# Fitting a nanobody to a hydrophobic patch with an acidic rim

The site on this bacterial polymerase beta nucleotidyltransferase domain-containing protein posed a mixed chemical problem. A binder had to cover aromatic and aliphatic side chains, pair with the exposed backbone of a strand, and accommodate the carboxylates around them, which are costly to strip of water. All structures and binding effects here were computed rather than measured, and they may be mistaken.

Target sequence: MKFDKAVLFGSYVAGRPEEYSDIDIGLFMDRLDDNVDYLKLMSSLYHVAMEIDVLIEPHLFIREEDKSGFGEEIEKKGVVIEENR

Starting nanobody: QVQLVESGGGSVQAGGSLRLSCAASGSTFRGRPVGWFRQAPGKEREGVAALNAARGSTYYADSVKGRFTVSLDNAKNTVYLQMNSLKPEDTALYYCAALVFGPYYRLSEKFADYWGQGTQVTVSA

Folding the sequences together gives this model.
Amino acid sequence: MKFDKAVLFGSYVAGRPEEYSDIDIGLFMDRLDDNVDYLKLMSSLYHVAMEIDVLIEPHLFIREEDKSGFGEEIEKKGVVIEENR
Amino acid sequence: QVQLVESGGGSVQAGGSLRLSCAASGSTFRGRPVGWFRQAPGKEREGVAALNAARGSTYYADSVKGRFTVSLDNAKNTVYLQMNSLKPEDTALYYCAALVFGPYYRLSEKFADYWGQGTQVTVSA
């Protein structure tokens, strides 16, 4: 599994920001890879995040499937942590 | 591509129960969280419940907590919403949605990439 960008953003859910925010990490890639088990991948990411800091919440944004535009908003407004390619 | 079809809506008396189904056509949800939303006449669409199988977690809006239960049948690629102790205020068009991969503490439509067409639930006094 390869993503090309990691972005830090707030843990806000629409309309009701929490006073104690999680550390939200957005991982970006262009399209789904049919050879990847995303259930297992996401389970592993949650496990790794918990071992680093229980407040870290990983998200995976697929640009070709971003129908709501939320991923695009996070990519533009978030703080880039890592960018590969 | 994921396509979603809701079913199981209908009319019931207050205090009754209904079970909604959300079937993904031709494929699994691919580990995406699945959310249930509803829209009452004249109101904004609101999040009701969600299941994140990858995280092993569920979410419920305060208005339905203890009355509604979301579950997944992987063999049938179907998510269910069991609605008990229904109230007239639960009257709405109910939608299922496949969400962006990630944990969700509170549902918002901005997390939804794929939507079903909706199924009507009507609860009479």

Numbering is sequential along each chain and follows no antibody scheme. In the starting model, CDR3 lay across the target's strands and nearby loops, CDR2 met the helix bearing target Met42 and Tyr46, and CDR1 arginines paired with acidic residues. Each variant was made from the best design so far, called the baseline, and compared with it.

## 1. R55Y and R106L

Binder Arg55 in CDR2 lay against target Tyr46 and formed a salt bridge with Glu57, while binder Arg106 in CDR3 had no consistent partner. The variant underperformed badly in silico and could not be placed reliably on the target. Losing the salt bridge was a plausible cause, although the replacements were not tested separately.

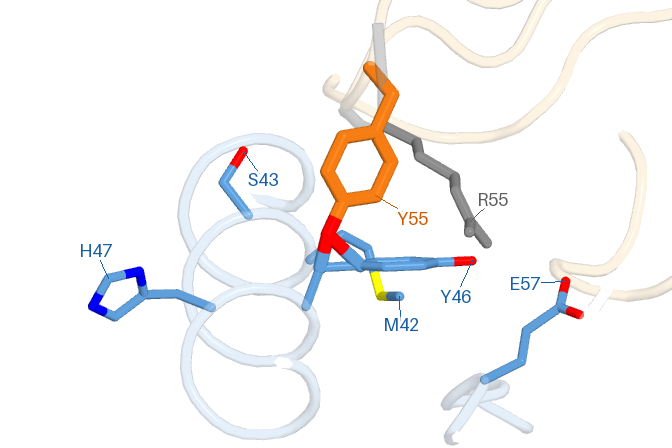
R55Y near target Tyr46 and Glu57, with the old side chain in gray, the new one in orange and target residues in blue. Only one of the repeated predictions is pictured each time, with dashes for its possible hydrogen bonds; the discussion ignores those that don't recur across predictions.

## 2. A54H and Y105H

Binder Ala54 touched target Met42 and hydrogen-bonded through its backbone to Ser43. In CDR3, Tyr105 hydrogen-bonded to target Asp22 and Glu57. The pair brought a large predicted loss, with no dependable model of the complex. Histidine may have crowded the helix at one position or fallen short of the carboxylates at the other.

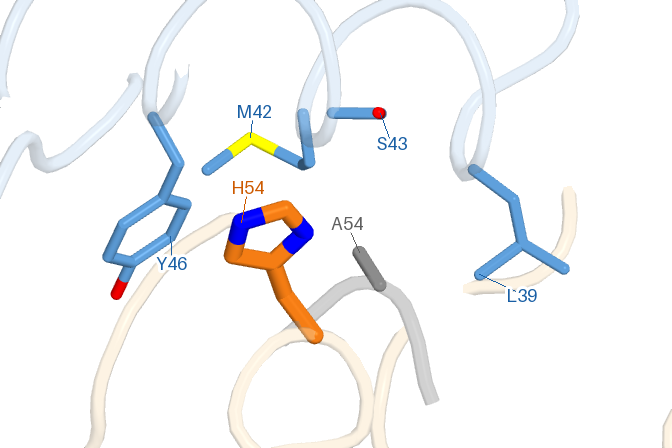
A54H beside target Leu39, Met42, Ser43 and Tyr46.

## 3. R30Y

Arg30 in CDR1 rested on target Leu32 and Tyr38 and paired with Asp34. This variant underperformed in silico, and its binding geometry was uncertain. Tyrosine offers packing surface but no positive charge, so the salt bridge may have mattered in the starting design.

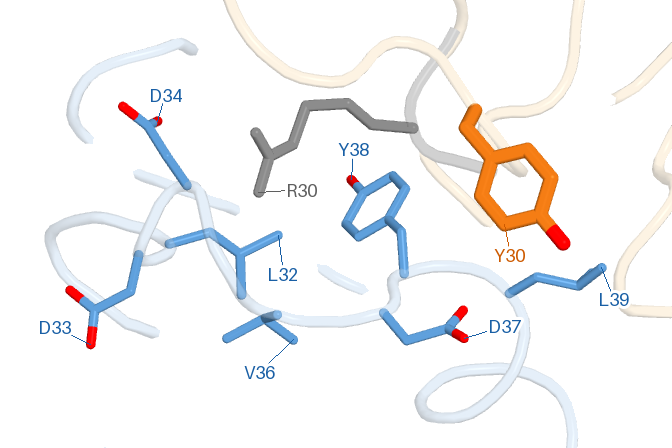
R30Y near target Leu32, Asp34 and Tyr38.

## 4. F101Y and F111N

Phe101 in CDR3 sat among target Leu32, Tyr38, Met42, Leu60 and Ile62, bonding backbone to backbone with Leu60. Binder Phe111 leaned on target Phe70. A large predicted loss followed, and no convincing pose emerged. Both replacements brought polar groups to nonpolar contacts, where either could have paid a desolvation penalty.

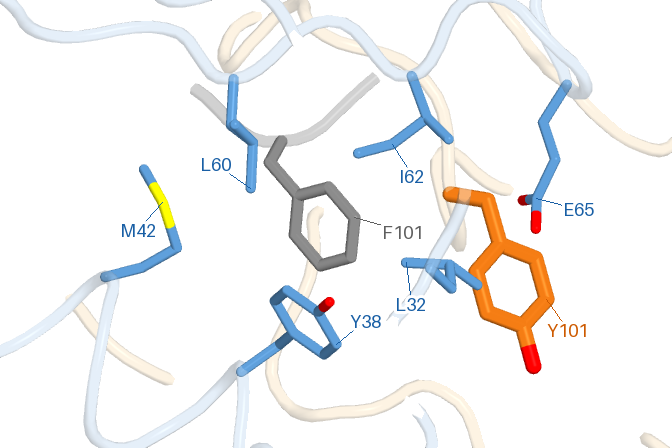
F101Y, laid onto the earlier design's pose, among target Leu32, Tyr38, Met42, Leu60 and Ile62.

## 5. K110R and F111Y

Lys110 and Phe111 in CDR3 both touched target Phe70, and the lysine also made a backbone hydrogen bond with target Ser68. The variant outperformed the starting design in silico and became the baseline. Both new side chains still met target Phe70. Keeping a cation and a ring probably preserved the fit, but the contacts did not explain the gain.

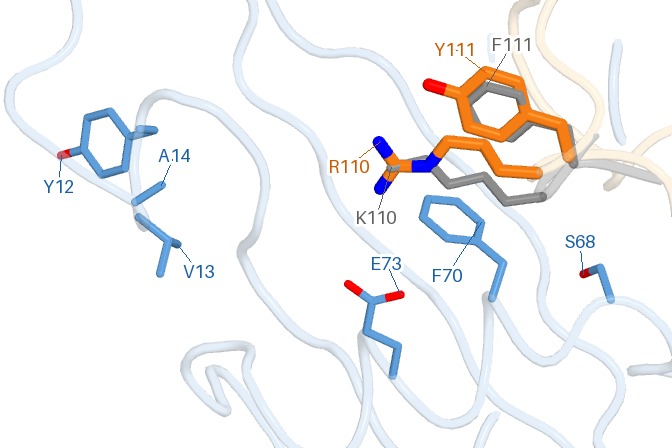
K110R and F111Y near target Ser68, Phe70 and Glu73.

## 6. A54Q and F101M

In the new baseline, binder Ala54 touched target Met42 and Tyr46, while binder Phe101 filled the hydrophobic patch beside target Leu60. The predicted loss was large, and the complex had no trustworthy pose. Flexible methionine may have been a poor substitute for a flat ring, or glutamine may have been too long to sit against the helix.

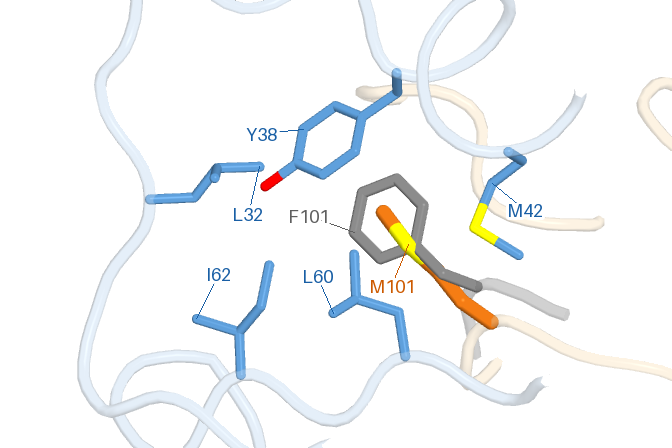
F101M among target Leu32, Tyr38, Met42, Leu60 and Ile62.

## 7. R32G and G102N

Arg32 in CDR1 formed a salt bridge with target Glu65, and Gly102 in CDR3 made a backbone hydrogen bond to target Tyr46. In silico, the variant underperformed by a wide margin, with its placement unresolved. Removing the charge could have been responsible, as could adding a side chain where the loop may have needed glycine's flexibility.

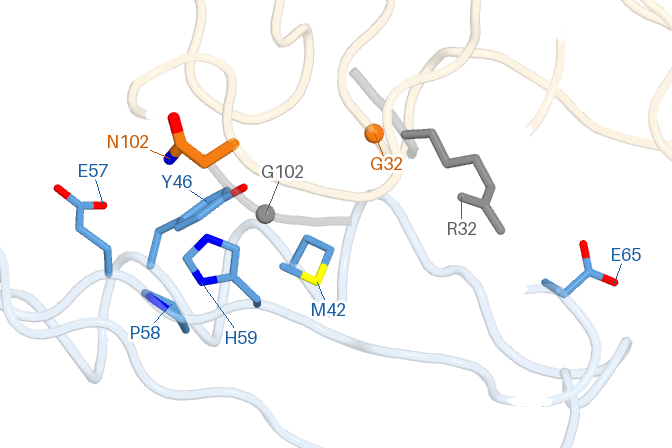
G102N and R32G, laid onto the earlier design's pose, near target Tyr46, His59 and Glu65.

## 8. A54D and P103S

Binder Ala54 contacted target Met42 and Tyr46, and Pro103 in CDR3 fitted against target Tyr46, Glu57 and His59. The result was a predicted loss. The aspartate only grazed target Leu39, the serine only brushed target Tyr46 and His59, and binder Arg55 lost its salt bridge. A new one between binder Arg106 and target Asp22 apparently could not offset the looser packing.

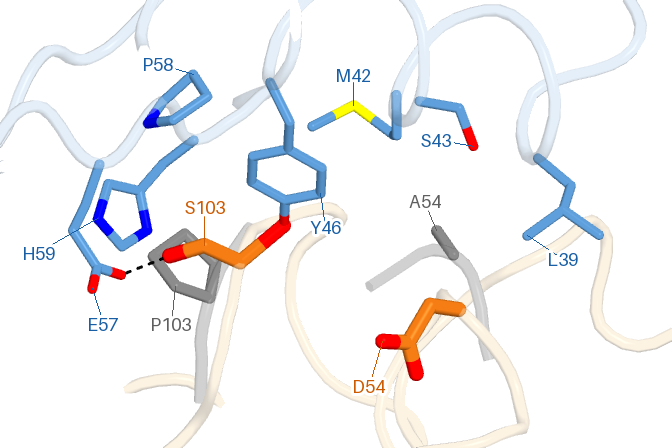
P103S and A54D near target Leu39, Met42, Tyr46 and His59.

## 9. F101P and D113A

Binder Phe101 supplied hydrophobic packing and the backbone bond to target Leu60. Asp113 in CDR3 hydrogen-bonded to target Lys67 and Ser68, close to the like charge of Asp66. The variant suffered a large predicted loss and gave no reliable pose. Proline lacks both an aromatic ring and a backbone NH, while alanine has no polar side chain, and these deficits may have outweighed any relief of repulsion.

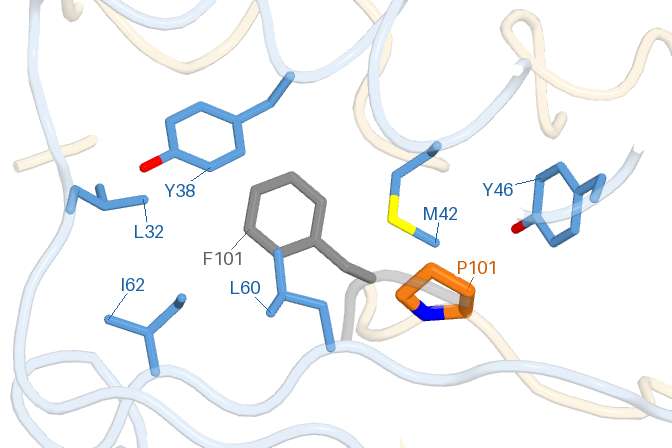
F101P, laid onto the earlier design's pose, near target Tyr38, Met42 and Leu60.

## 10. Y114W

Tyr114, at the end of CDR3, hydrogen-bonded to target Glu65 and lay against Glu65 and Lys67. The variant performed about the same in silico, so the baseline stayed. Tryptophan retained only the contact with target Lys67, suggesting that the hydroxyl's bond was dispensable or that the larger ring compensated for it.

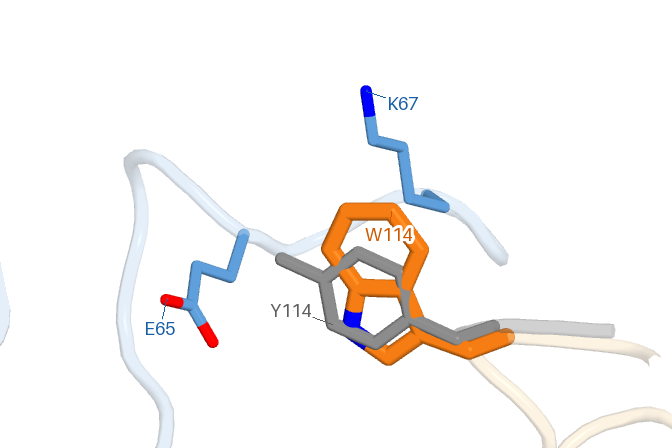
Y114W beside target Glu65 and Lys67.

## 11. D113N and Y114W

Binder Asp113 bonded to the target loop despite the nearby charge of target Asp66, and binder Tyr114 met target Glu65 and Lys67. Together the replacements gave a predicted gain, and both were carried forward.

Binder Asn113 hydrogen-bonded to the backbone of target Glu65, Lys67 and Ser68 and nestled against Glu65, Asp66 and Lys67, while the tryptophan touched Glu65. CDR1 gained packing on target Tyr38 but lost its salt bridge to Asp34. Since Y114W alone had been neutral, removing the negative charge probably helped, perhaps in cooperation with the larger ring.

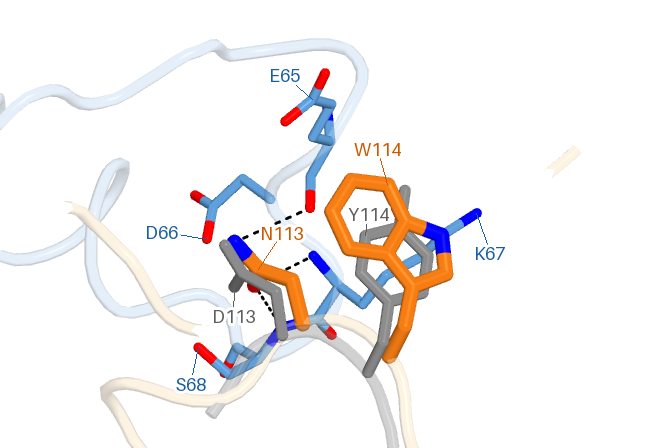
D113N and Y114W against target Glu65, Asp66, Lys67 and Ser68.

## 12. R110S and N113R

In this baseline, binder Arg110 contacted target Ser68 and Phe70 and paired with Glu73, while binder Asn113 held the target loop's backbone. The variant underperformed severely in silico, and the pose moved. Serine kept only the backbone bond to target Ser68. The new arginine lacked asparagine's hydrogen bonds and approached positively charged target Lys67, so repulsion and lost contacts could both have contributed.

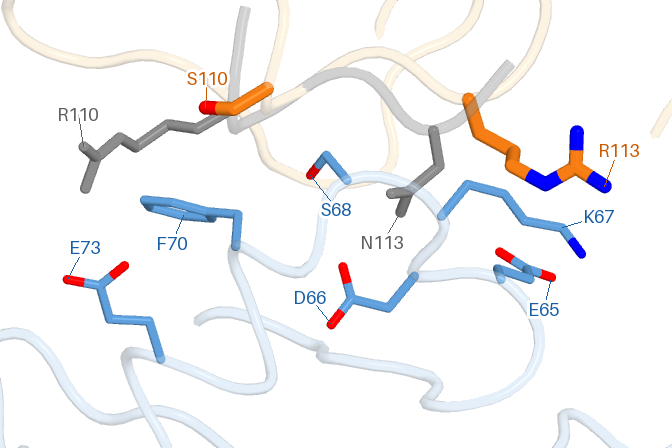
N113R and R110S near target Lys67, Ser68, Phe70 and Glu73.

## 13. V34M

Val34 in CDR1 made no persistent contact with the target. Its replacement outperformed the baseline in silico and was kept. Methionine had no steady partner on the target either, although binder Phe101 gained packing against target Tyr46. Altered packing within the nanobody may have adjusted the loops, but no direct contact explained the result.

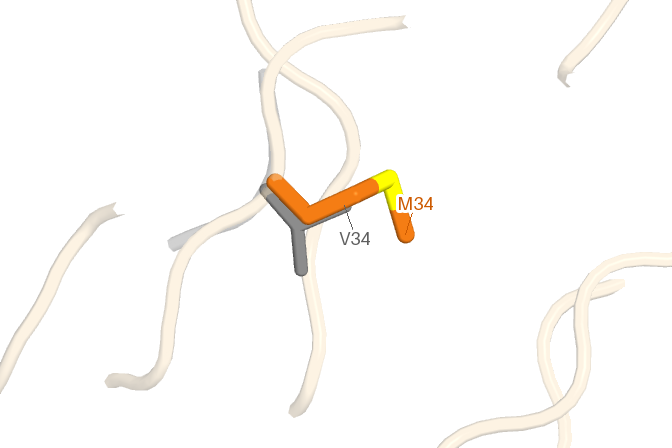
V34M in the binder, with no target residue close enough to be drawn.

## 14. Y105F and Y111F

Binder Tyr105 now hydrogen-bonded to target Asp22 and Asp24, and binder Tyr111 rested on target Phe70. Deleting both hydroxyls produced a large predicted loss. Binder Phe111 still touched target Phe70, whereas binder Phe105 left the aspartates and lay against target Glu57. The lost hydrogen bonds seemed a likely cause, though neither replacement was isolated.

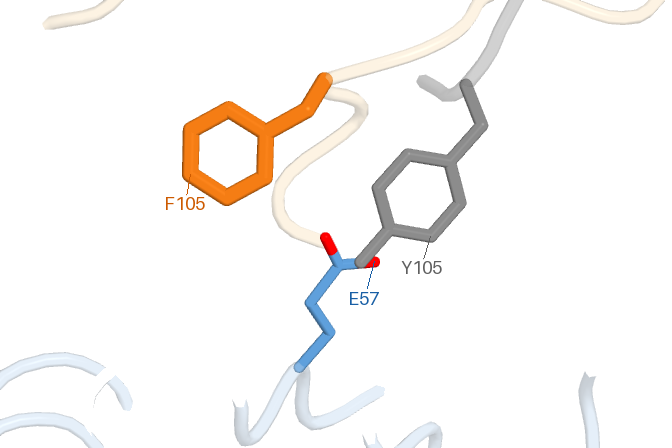
Y105F beside target Glu57, with the old binder laid onto the new pose.

## 15. Y111M

The ring of binder Tyr111 lay against target Phe70. With methionine there, the design underperformed heavily in silico. The new side chain found no lasting contact, the pose shifted, and binder Phe101 lost target Met42 and Tyr46. Aromatic packing at this edge probably helped to orient the whole of CDR3.

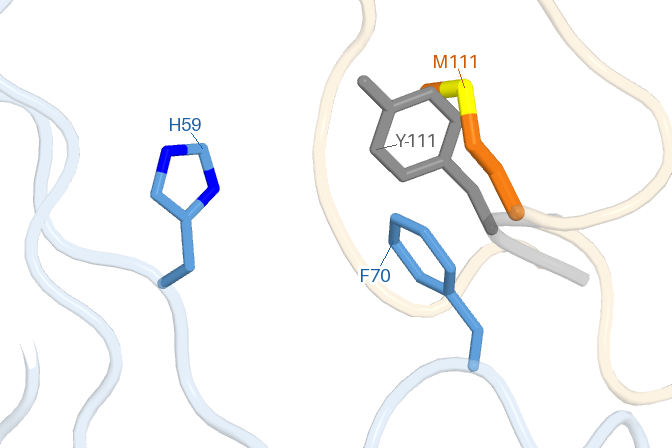
Y111M near target His59 and Phe70.

## 16. R30G and F101K

By this stage binder Arg30 only skimmed target Tyr38 and Leu39. Binder Phe101 contacted target Tyr38, Met42, Tyr46 and Pro58 and retained its backbone bond to Leu60. A large predicted loss came with a changed pose. Glycine remained a marginal contact, while lysine lay against target His59 and Phe70, consistent with a charge avoiding burial in the hydrophobic patch. A contribution from R30G could not be excluded.

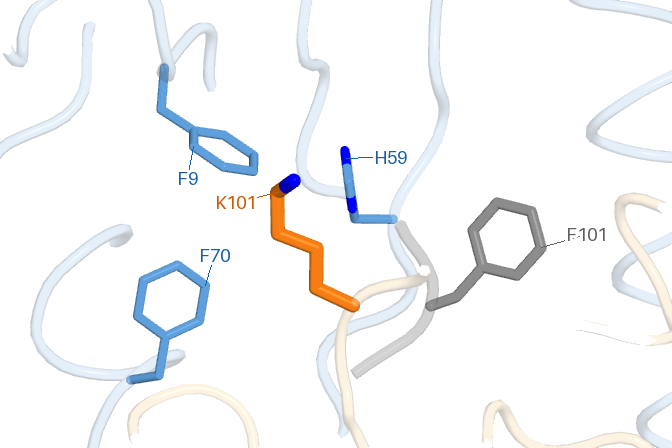
F101K near target Phe9, His59 and Phe70, with the old binder laid onto the new pose.

## 17. T28S and Y105A

Thr28 in CDR1 touched target Asp34, and binder Tyr105 bridged target Asp22 and Asp24. This variant fell far behind the baseline in silico. Serine met target Leu32 instead, and alanine scarcely reached target Asp22. As in variant 14, the aspartates lost their hydrogen-bond donor, a plausible cause again confounded by a second replacement.

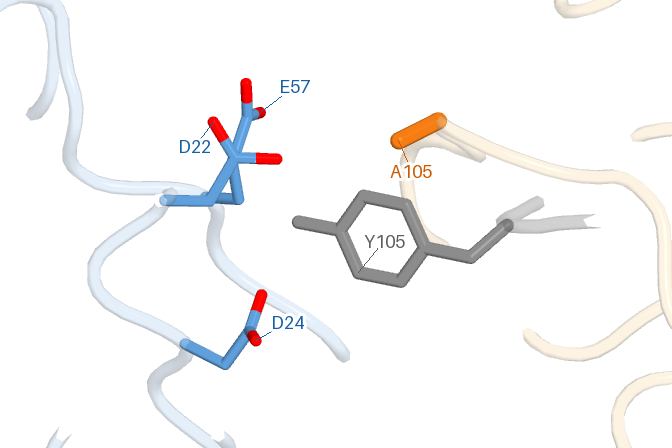
Y105A near target Asp22, Asp24 and Glu57.

## 18. W114Y

Binder Trp114 rested against target Glu65. Restoring tyrosine led to a predicted loss, even though the hydrogen bond to Glu65 returned. Binder Arg32 and Pro33 lost their packing on target Tyr38. Tryptophan had been neutral in variant 10, so its value seemed to depend on the binder's Asn113, its Met34 or both.

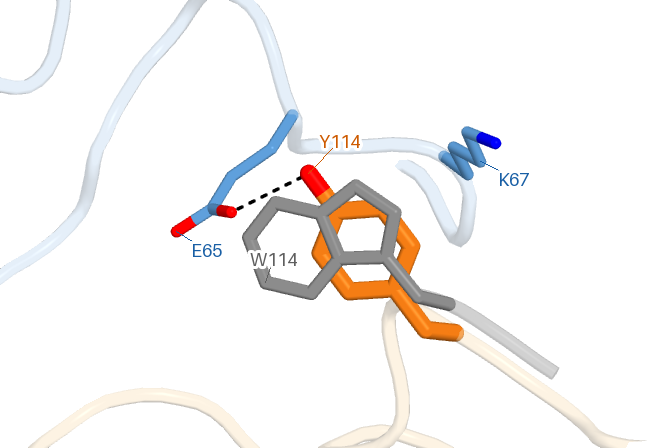
W114Y beside target Glu65 and Lys67.

## 19. P103S and N113Y

Binder Pro103 sat against target Glu57 and His59, and binder Asn113 hydrogen-bonded to target Glu65, Lys67 and Ser68. The combination gave a large predicted loss. Serine made only glancing contact with target Asp22 and Glu57, while tyrosine touched target Glu65 and Asp66 without those hydrogen bonds. Either a looser CDR3 or the missing amide could have accounted for it.

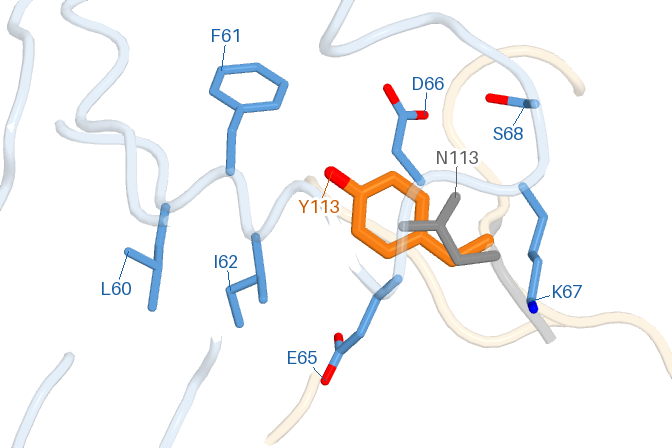
N113Y near target Glu65, Asp66, Lys67 and Ser68.

## The resulting design and the target's preferences

Variant 13 was the best overall. It carried V34M, K110R, F111Y, D113N and Y114W, far outperformed the starting nanobody in silico, and had a confidently modelled interface.

Final sequence: QVQLVESGGGSVQAGGSLRLSCAASGSTFRGRPMGWFRQAPGKEREGVAALNAARGSTYYADSVKGRFTVSLDNAKNTVYLQMNSLKPEDTALYYCAALVFGPYYRLSERYANWWGQGTQVTVSA

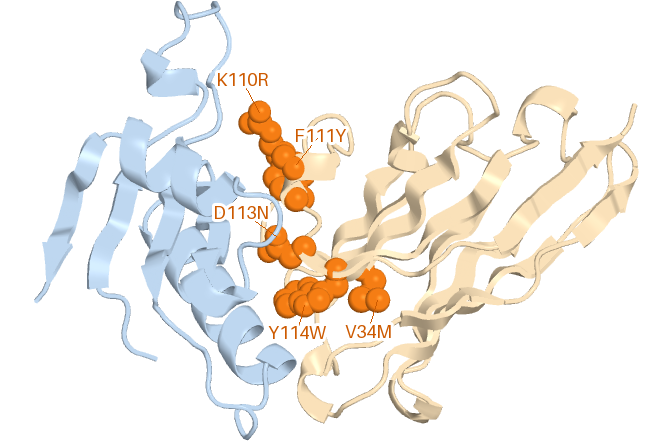
The final complex, with the target in pale blue, the binder in pale orange and side chains that differ from the start as orange spheres.

The predictions favored an interface carried by CDR3. At its center, binder Phe101 placed a nonpolar ring among target Tyr38, Met42, Tyr46 and Pro58 and paired its backbone with Leu60. Compact residues flanked it, with binder Ala54 against the helix and binder Pro103 against target Glu57 and His59. These preferences came from paired replacements, so they were less certain than the preference for tyrosine over methionine at binder position 111, facing target Phe70.

At the acidic rim, the models favored neutral hydrogen-bond donors, namely binder Tyr105 for target Asp22 and Asp24, and binder Asn113 for the target backbone from Glu65 to Ser68, with binder Trp114 alongside. Binder arginines at positions 32 and 55 paired with target glutamates, and another at 110 covered target Phe70.

The predictions disfavored designs that put polar, charged or nonaromatic residues at binder position 101, enlarged position 54, or removed the tyrosine at 105 or the ring at 111. At position 113, beside a target loop bearing both charges, they favored a small neutral amide over a bulky ring or a charge of either sign.